Target, a Fur family ferric uptake regulator from Leptolyngbya: MRSKAMATQTRQTRGQVKVLEVLRQSQQPISAQTLFAELRQRDQPLGLATIYRALEALKREGLVQSRVTPQGEALYTVVADDHRHFMTCLRCGTSTPLETCPFETLEQQWRQSQTFQLYYHTLELFGICWLCQNNS

Starting binder: NKHGIRYEVEYRKISPDLGDLTVRFYDEDGTILAEVELGLKPDSLEVVRRIAEQIAETGIEYLEELLDQ

The site centres on an exposed strand of the target, Tyr119 to Phe126, which the binder's third strand joins through backbone hydrogen bonds to make a shared sheet. On one side of this seam, the binder's helix lies over the target's Phe103, Leu106, Trp110 and Phe116. On the other, its first two strands face a more polar surface that includes the target's Glu56, Lys59, Arg60 and Ser66 to Pro70. The structures and outcomes here are all predictions, with no affinity measurements behind them. Each trial edits the incumbent, the best binder so far, and is compared with it.

The first trial is Leu40Pro/Gln54Asn. Leu40 ends the third strand against the target's Phe116, while Gln54, in the helix, touches Leu106 and Trp110 and hydrogen-bonds to the latter. The prediction is a regression from the incumbent. Pro40 still meets Phe116, but Asn54, one methylene shorter, loses Trp110 altogether. That loss may be the cost, or proline may strain the strand.

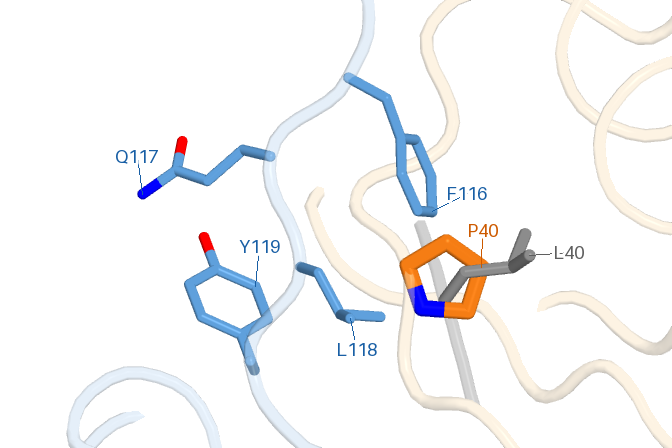
Leu40Pro beside the target's Phe116 to Tyr119, with the old side chain gray, the new one orange and target residues blue. Here and below, any dashes link polar atoms that lie close in one sampled model; the discussion ignores those that don't recur across predictions.

Next comes Ala34Arg/Glu37Asp, both in the third strand. Ala34 only grazes the target's Glu124 to Phe126, and Glu37 pairs its backbone with Thr122. The change seems to hurt predicted binding badly. The binder no longer has a reliable modelled placement, so there are no contacts to interpret. Arginine may crowd the seam, and aspartate is a poor strand former, but either is conjecture.

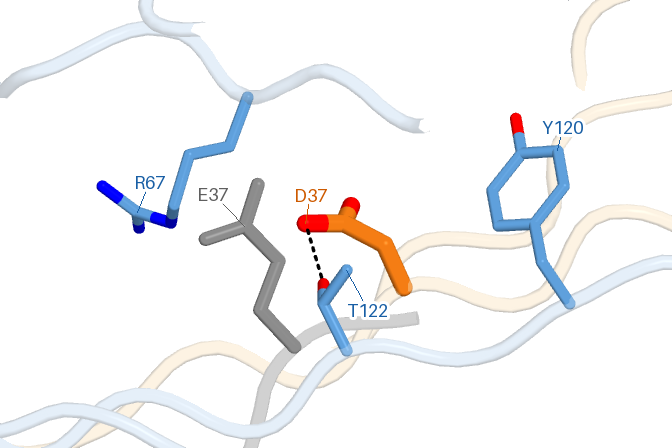
Glu37Asp with the target's Arg67, Tyr120 and Thr122.

Ile51Leu/Thr58Lys alters the helix, where Ile51 rests on the target's Trp110 and Phe116, and Thr58 on Phe103. Predicted affinity is neither gained nor lost. Leu51 keeps both aromatic partners, and the long Lys58 reaches Pro102 and Leu106 as well, while binder Gln54 loses its packing against Trp110. Contacts appear to be redistributed for no net benefit.

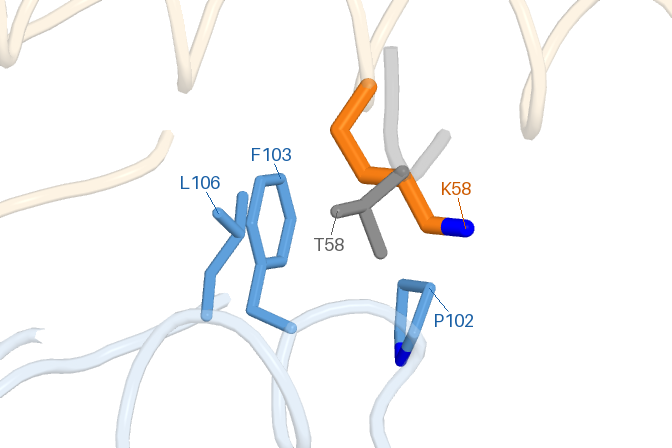
Thr58Lys against the target's Pro102, Phe103 and Leu106.

In Ile14Glu/Glu35Ile, the old Ile14 has no persistent partner, and Glu35 pairs its backbone with the target's Glu124. This is a predicted improvement, and it becomes the incumbent. Glu14 likewise finds no partner, but Ile35 keeps the pairing and adds contacts with Pro70 and Phe126. A branched hydrophobe suits a strand and covers those rings, and it removes an acid from beside Glu124, so it is the likelier contributor. Binder Ser15, Leu18 and Asp20 also pick up the target's Glu56, Lys59 and Tyr120, respectively.

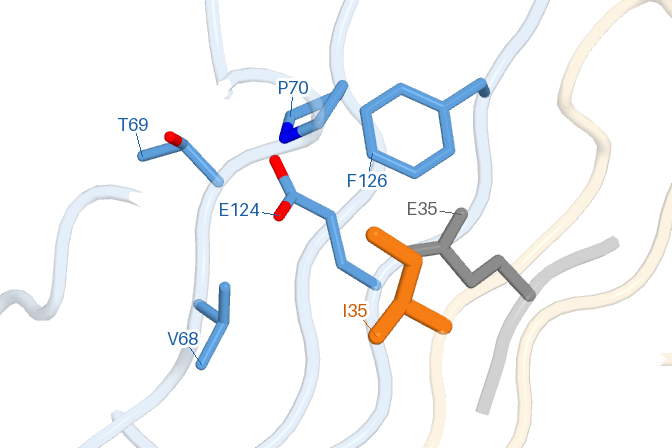
Glu35Ile among the target's Val68, Thr69, Pro70, Glu124 and Phe126.

Asp17Glu/Thr22Ile/Glu37Gln follows. Asp17, in a loop, has a hydrogen bond to the target's Tyr119 involving the backbone; Thr22, in the second strand, has no steady partner; and Glu37 lies against Arg67 while pairing with Thr122. The change seems to help predicted binding, and all three edits are carried forward. Glu17 keeps its bond, Ile22 meets Val68, and Gln37 adds hydrogen bonds to Ser66 and the Val68 backbone. Binder Arg12 also reaches the Gly72 backbone. An amide can donate hydrogen bonds where a carboxylate cannot, which may matter here, as may the covering of Val68.

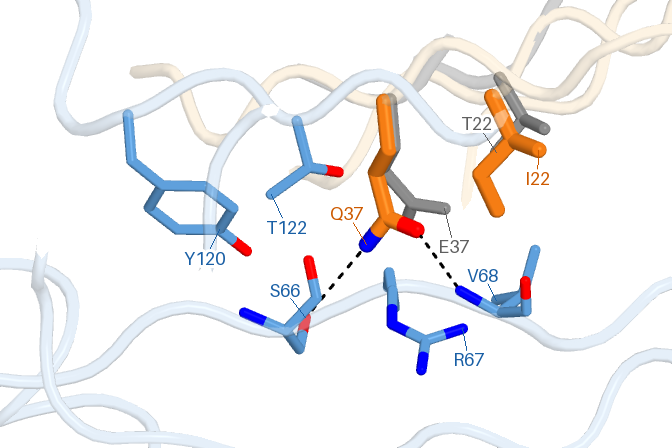
Glu37Gln and Thr22Ile with the target's Ser66, Arg67, Val68, Tyr120 and Thr122.

With Ile32Leu/Ala34Gly, the residues replaced are Ile32, in a loop against the target's Phe126, and Ala34, which skims Leu123 to Phe126. Computed affinity is lost as a result. Leu32 actually adds Pro70, Gly34 remains marginal, and binder Thr58 slips off Pro102. The contacts give no clear explanation.

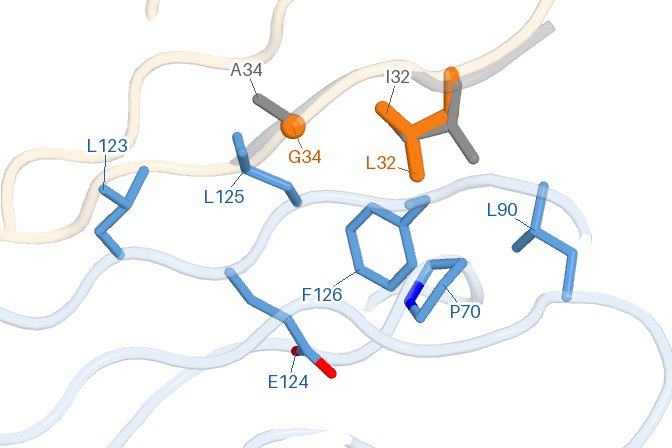
Ile32Leu and Ala34Gly near the target's Pro70, Leu90 and Leu123 to Phe126.

Leu18Val/Asp20Met edits the second strand. Leu18 spans the target's Glu56, Lys59, Arg60 and Tyr119, while Asp20 forms a salt bridge with Lys59 and a hydrogen bond with Tyr120. The modelled result falls behind the incumbent. The shorter Val18 reaches only Glu56 and Arg60, and Met20 makes neither polar interaction. Both reach and charge pairing are given up, and either could account for the decline.

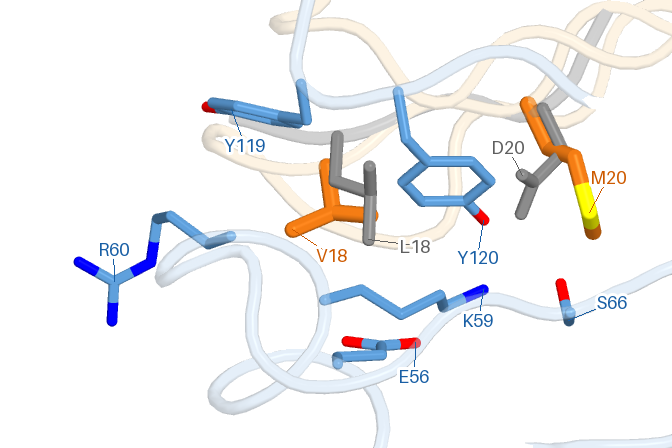
Leu18Val and Asp20Met facing the target's Glu56, Lys59, Arg60, Ser66, Tyr119 and Tyr120.

In Ser15Leu/Leu33Ile, Ser15 starts out hydrogen-bonded to the target's Glu56, and Leu33 pairs its backbone with Phe126. The change seems to hurt predicted affinity. Ile33 preserves the pairing, but Leu15 can only lean on Glu56. Putting a hydrophobe in place of a donor beside a carboxylate is the probable cost, and new contacts between binder Asp43 and the target's Thr115 do not make up for it.

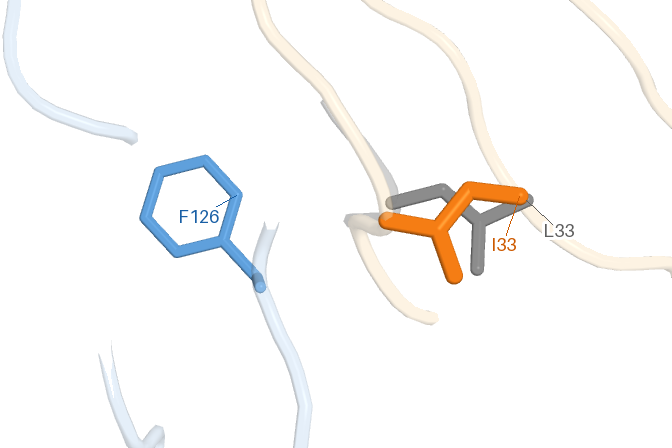
Leu33Ile beside the target's Phe126.

Glu17Trp/Leu38Phe/Gly59Lys enlarges three residues. Glu17 bonds to the target's Tyr119, Leu38 sits among Trp110, Leu118 and His121, and the binder's Gly59 just brushes Phe103. Predicted affinity drops sharply. Yet each new side chain gains partners: Arg60 for Trp17, Phe103 for Phe38, and Phe103 and Leu123 for the new lysine. Meanwhile, binder Val47 and Thr58 lose Phe116 and Pro102, suggesting that extra bulk levers the helix off its seat.

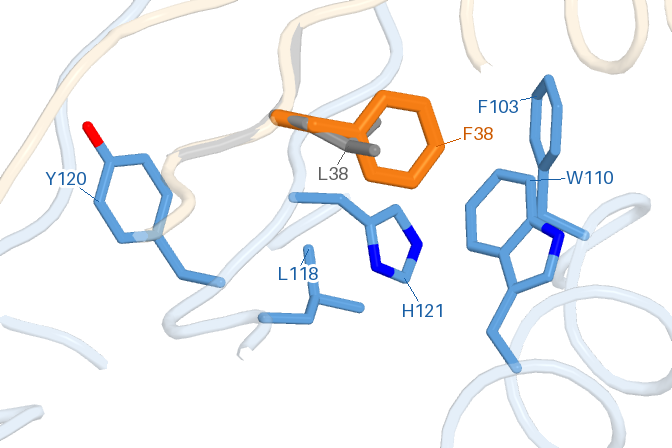
Leu38Phe among the target's Phe103, Trp110, Leu118, Tyr120 and His121.

Ser15Asn/Thr31Leu replaces the serine bonded to the target's Glu56 and a loop threonine at the fringe of Leu90. The prediction shows essentially no change from the incumbent. Asn15 keeps the hydrogen bond, and Leu31 settles against Leu90 without evident benefit. Set beside Ser15Leu, this suggests that position 15 needs a donor more than it needs serine itself.

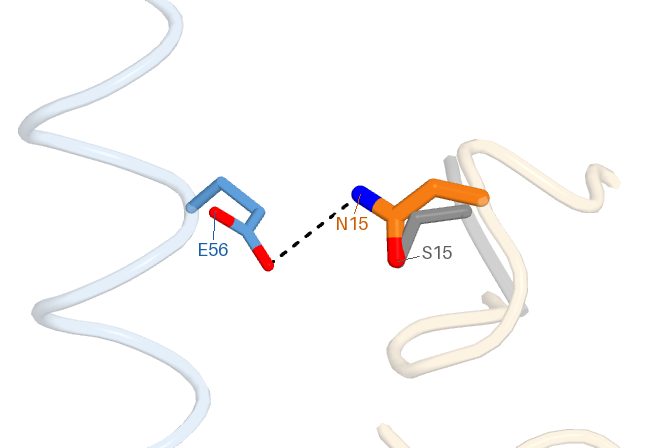
Ser15Asn with the target's Glu56.

Ile35Arg/Gln37Tyr/Lys41Pro runs along the seam. Ile35 covers the target's Pro70 and Phe126, Gln37 bonds to Ser66 and Val68, and Lys41 pairs its backbone with Gln117 and touches Tyr119. The change seems to hurt predicted binding severely. Arg35 gains a salt bridge with Glu124, but gives up Pro70 and comes close to the like-charged Arg67. Tyr37 loses Ser66, and Pro41, having no amide hydrogen, loses the Gln117 pairing. Binder Leu38 also leaves Trp110, so the damage is probably shared.

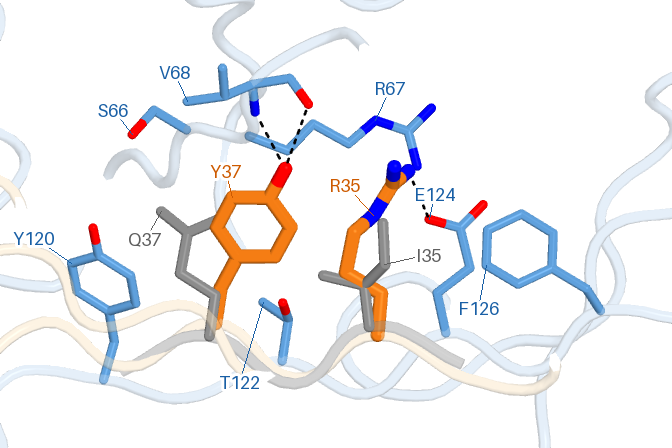
Gln37Tyr and Ile35Arg with the target's Ser66 to Val68, Tyr120, Thr122, Glu124 and Phe126.

Ile35Gln/Arg50Tyr takes the same isoleucine, on the target's Pro70 and Phe126, together with a helix arginine that has no regular partner. Computed affinity is lost with these edits. Gln35 retains only the backbone pairing with Glu124, and Tyr50 makes no lasting contact. Uncovering the two rings is the simplest explanation, although an effect of Tyr50 on the binder's own fold cannot be excluded.

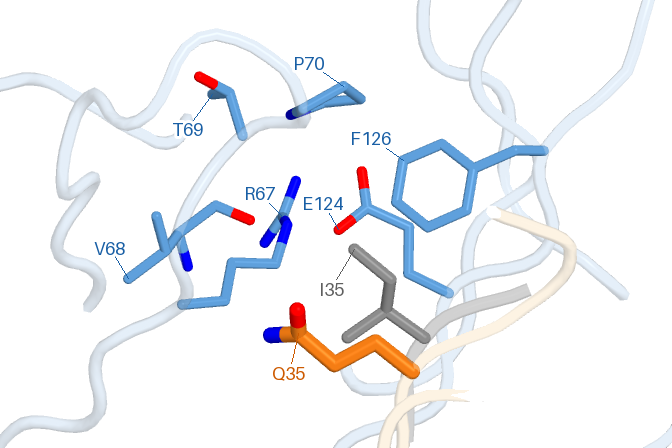
Ile35Gln near the target's Arg67 to Pro70, Glu124 and Phe126.

In Arg24Lys/Gly39Ala, Arg24 of the second strand lies loosely by the target's Val68 to Pro70 and Gly72, and Gly39 pairs with the backbone of Tyr119 and Tyr120. The pair is predicted to improve on the incumbent and takes its place. Lys24 hydrogen-bonds to the Pro70 backbone, while Ala39 keeps the pairing and sets its methyl against both tyrosines. Alanine should also steady the strand. These gains apparently outweigh binder Asp20 losing Tyr120, and Gln37 losing Arg67 and the Ser66 backbone.

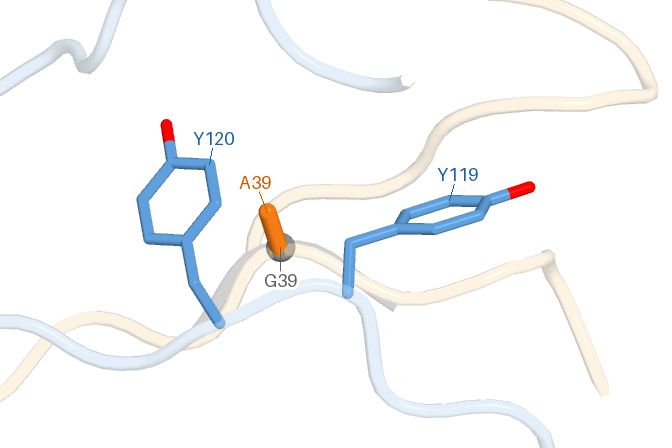
Gly39Ala against the target's Tyr119 and Tyr120.

Lys24Leu/Ala39Val revisits both positions, with the lysine now bonded to the target's Pro70 and the alanine against the tyrosines. The change seems to hurt predicted affinity. Leu24 cannot make the hydrogen bond and has no steady partner, and binder Arg12 leaves Val68. Val39 keeps both tyrosines and adds the target's Lys59, so the visible loss is at 24, though valine may also be a tight fit.

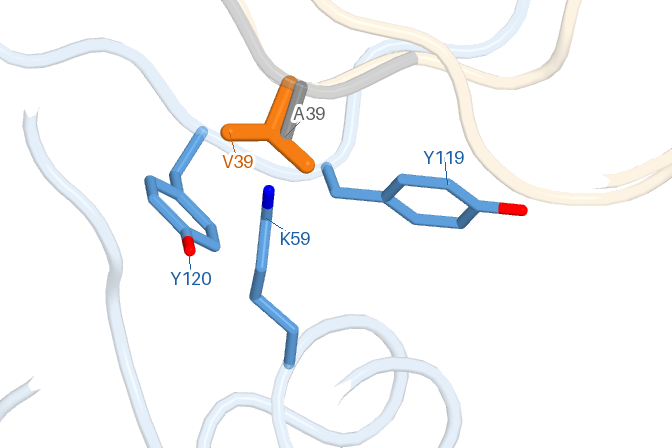
Ala39Val with the target's Lys59, Tyr119 and Tyr120.

Ile22Leu/Ile51Val makes conservative swaps at Ile22, on the target's Val68, and Ile51, on Trp110 and Phe116. Predicted affinity declines as a result. Both replacements keep their partners, but binder Arg12 loses Val68 and Gly72, and Lys24 loses Pro70. Leu22 may unsettle its neighbours in the sheet, or the smaller Val51 may fill its space less well.

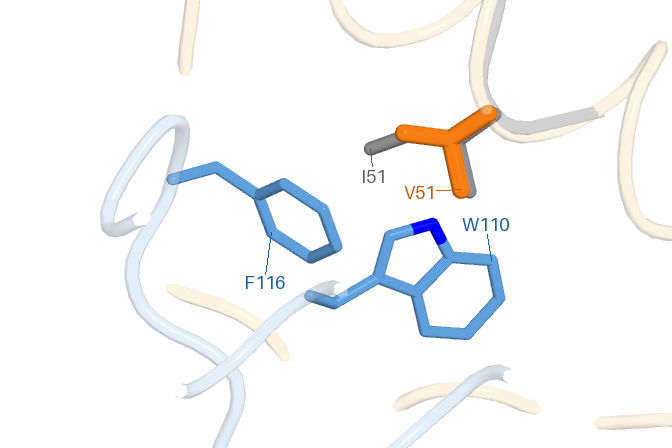
Ile51Val against the target's Trp110 and Phe116.

Asp20Glu/Ala34Gly alters the aspartate that bridges to the target's Lys59 and the alanine skimming Leu123 to Phe126. The modelled result is about level with the incumbent, which stays. Glu20 keeps the salt bridge, so charge seems to count for more than length here. Gly34 again makes little contact, and its apparent tolerance hints that Leu32 caused the earlier Ile32Leu/Ala34Gly decline.

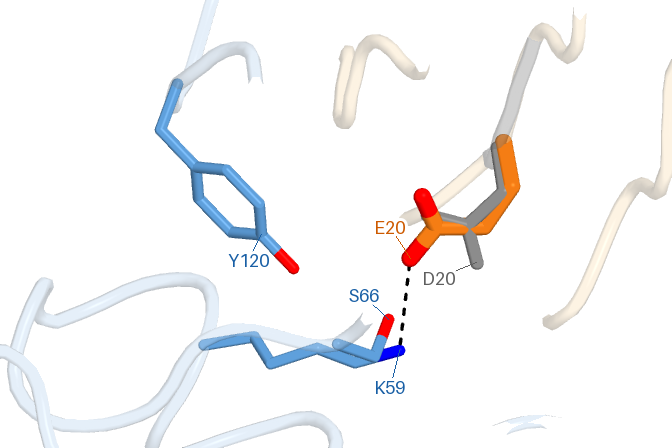
Asp20Glu with the target's Lys59, Ser66 and Tyr120.

In Glu17Tyr/Ile35Ala, Glu17 starts against the target's Arg60 and bonded to Tyr119, and Ile35 on Pro70 and Phe126. The change seems to hurt predicted binding greatly. Tyr17 keeps both contacts, though it has no charge to complement Arg60. Ala35 reaches neither ring, and binder Lys24 and Lys41 lose Pro70 and Tyr119. This fits a need for hydrophobic bulk at 35, but both aromatics tried at 17 came with large losses, so that edit may share the blame.

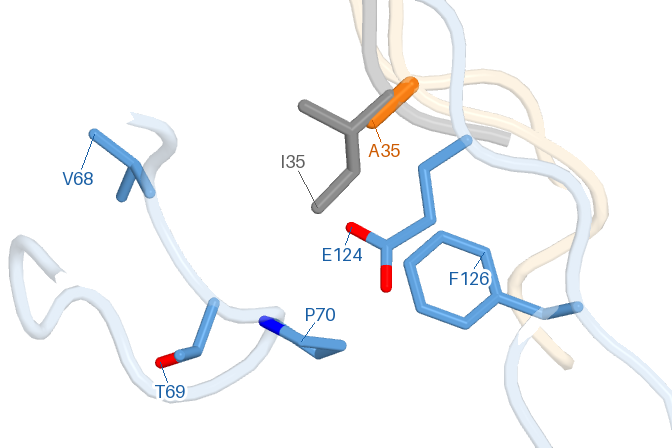
Ile35Ala near the target's Val68 to Pro70, Glu124 and Phe126.

The best design overall carries Ile14Glu/Asp17Glu/Thr22Ile/Arg24Lys/Glu35Ile/Glu37Gln/Gly39Ala. It is predicted to bind far better than the starting design, with a confidently modelled interface.

Final binder: NKHGIRYEVEYRKESPELGDLIVKFYDEDGTILAIVQLALKPDSLEVVRRIAEQIAETGIEYLEELLDQ

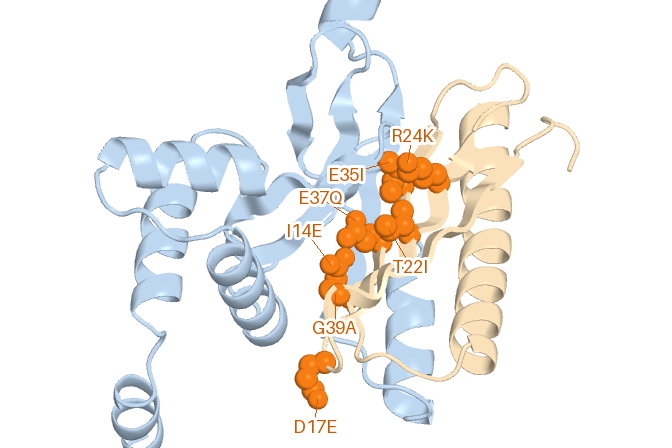
The final complex, target pale blue and binder pale orange, with side chains that differ from the start as orange spheres.

What the predictions favor against this target is an unbroken strand pairing, from binder Leu33 to Lys41, with well-fitted side chains on both faces. Position 35 has the most consistent support: isoleucine covers the target's Pro70 and Phe126, and every design that replaced it fared worse. Along the same strand, the favored residues are glutamine at 37 for Ser66 and Val68, and alanine at 39 for Tyr119 and Tyr120. The target's aromatic patch of Phe103, Trp110 and Phe116 suits medium aliphatic residues at binder positions 36, 38, 40, 47, 51 and 55, with Gln54 bonding to Trp110.

On the polar side, the models prefer a donor at 15 for the target's Glu56, glutamate at 17 near Arg60, leucine at 18, an acid at 20 for Lys59, isoleucine at 22 on Val68, and lysine at 24 for the Pro70 backbone. They disfavor proline at the end of the seam, added bulk beneath the helix, and hydrophobes in place of hydrogen-bonding or salt-bridging side chains. Because the edits always came in groups, each of these preferences is an inference, and extra contacts alone are no guarantee of better predicted binding.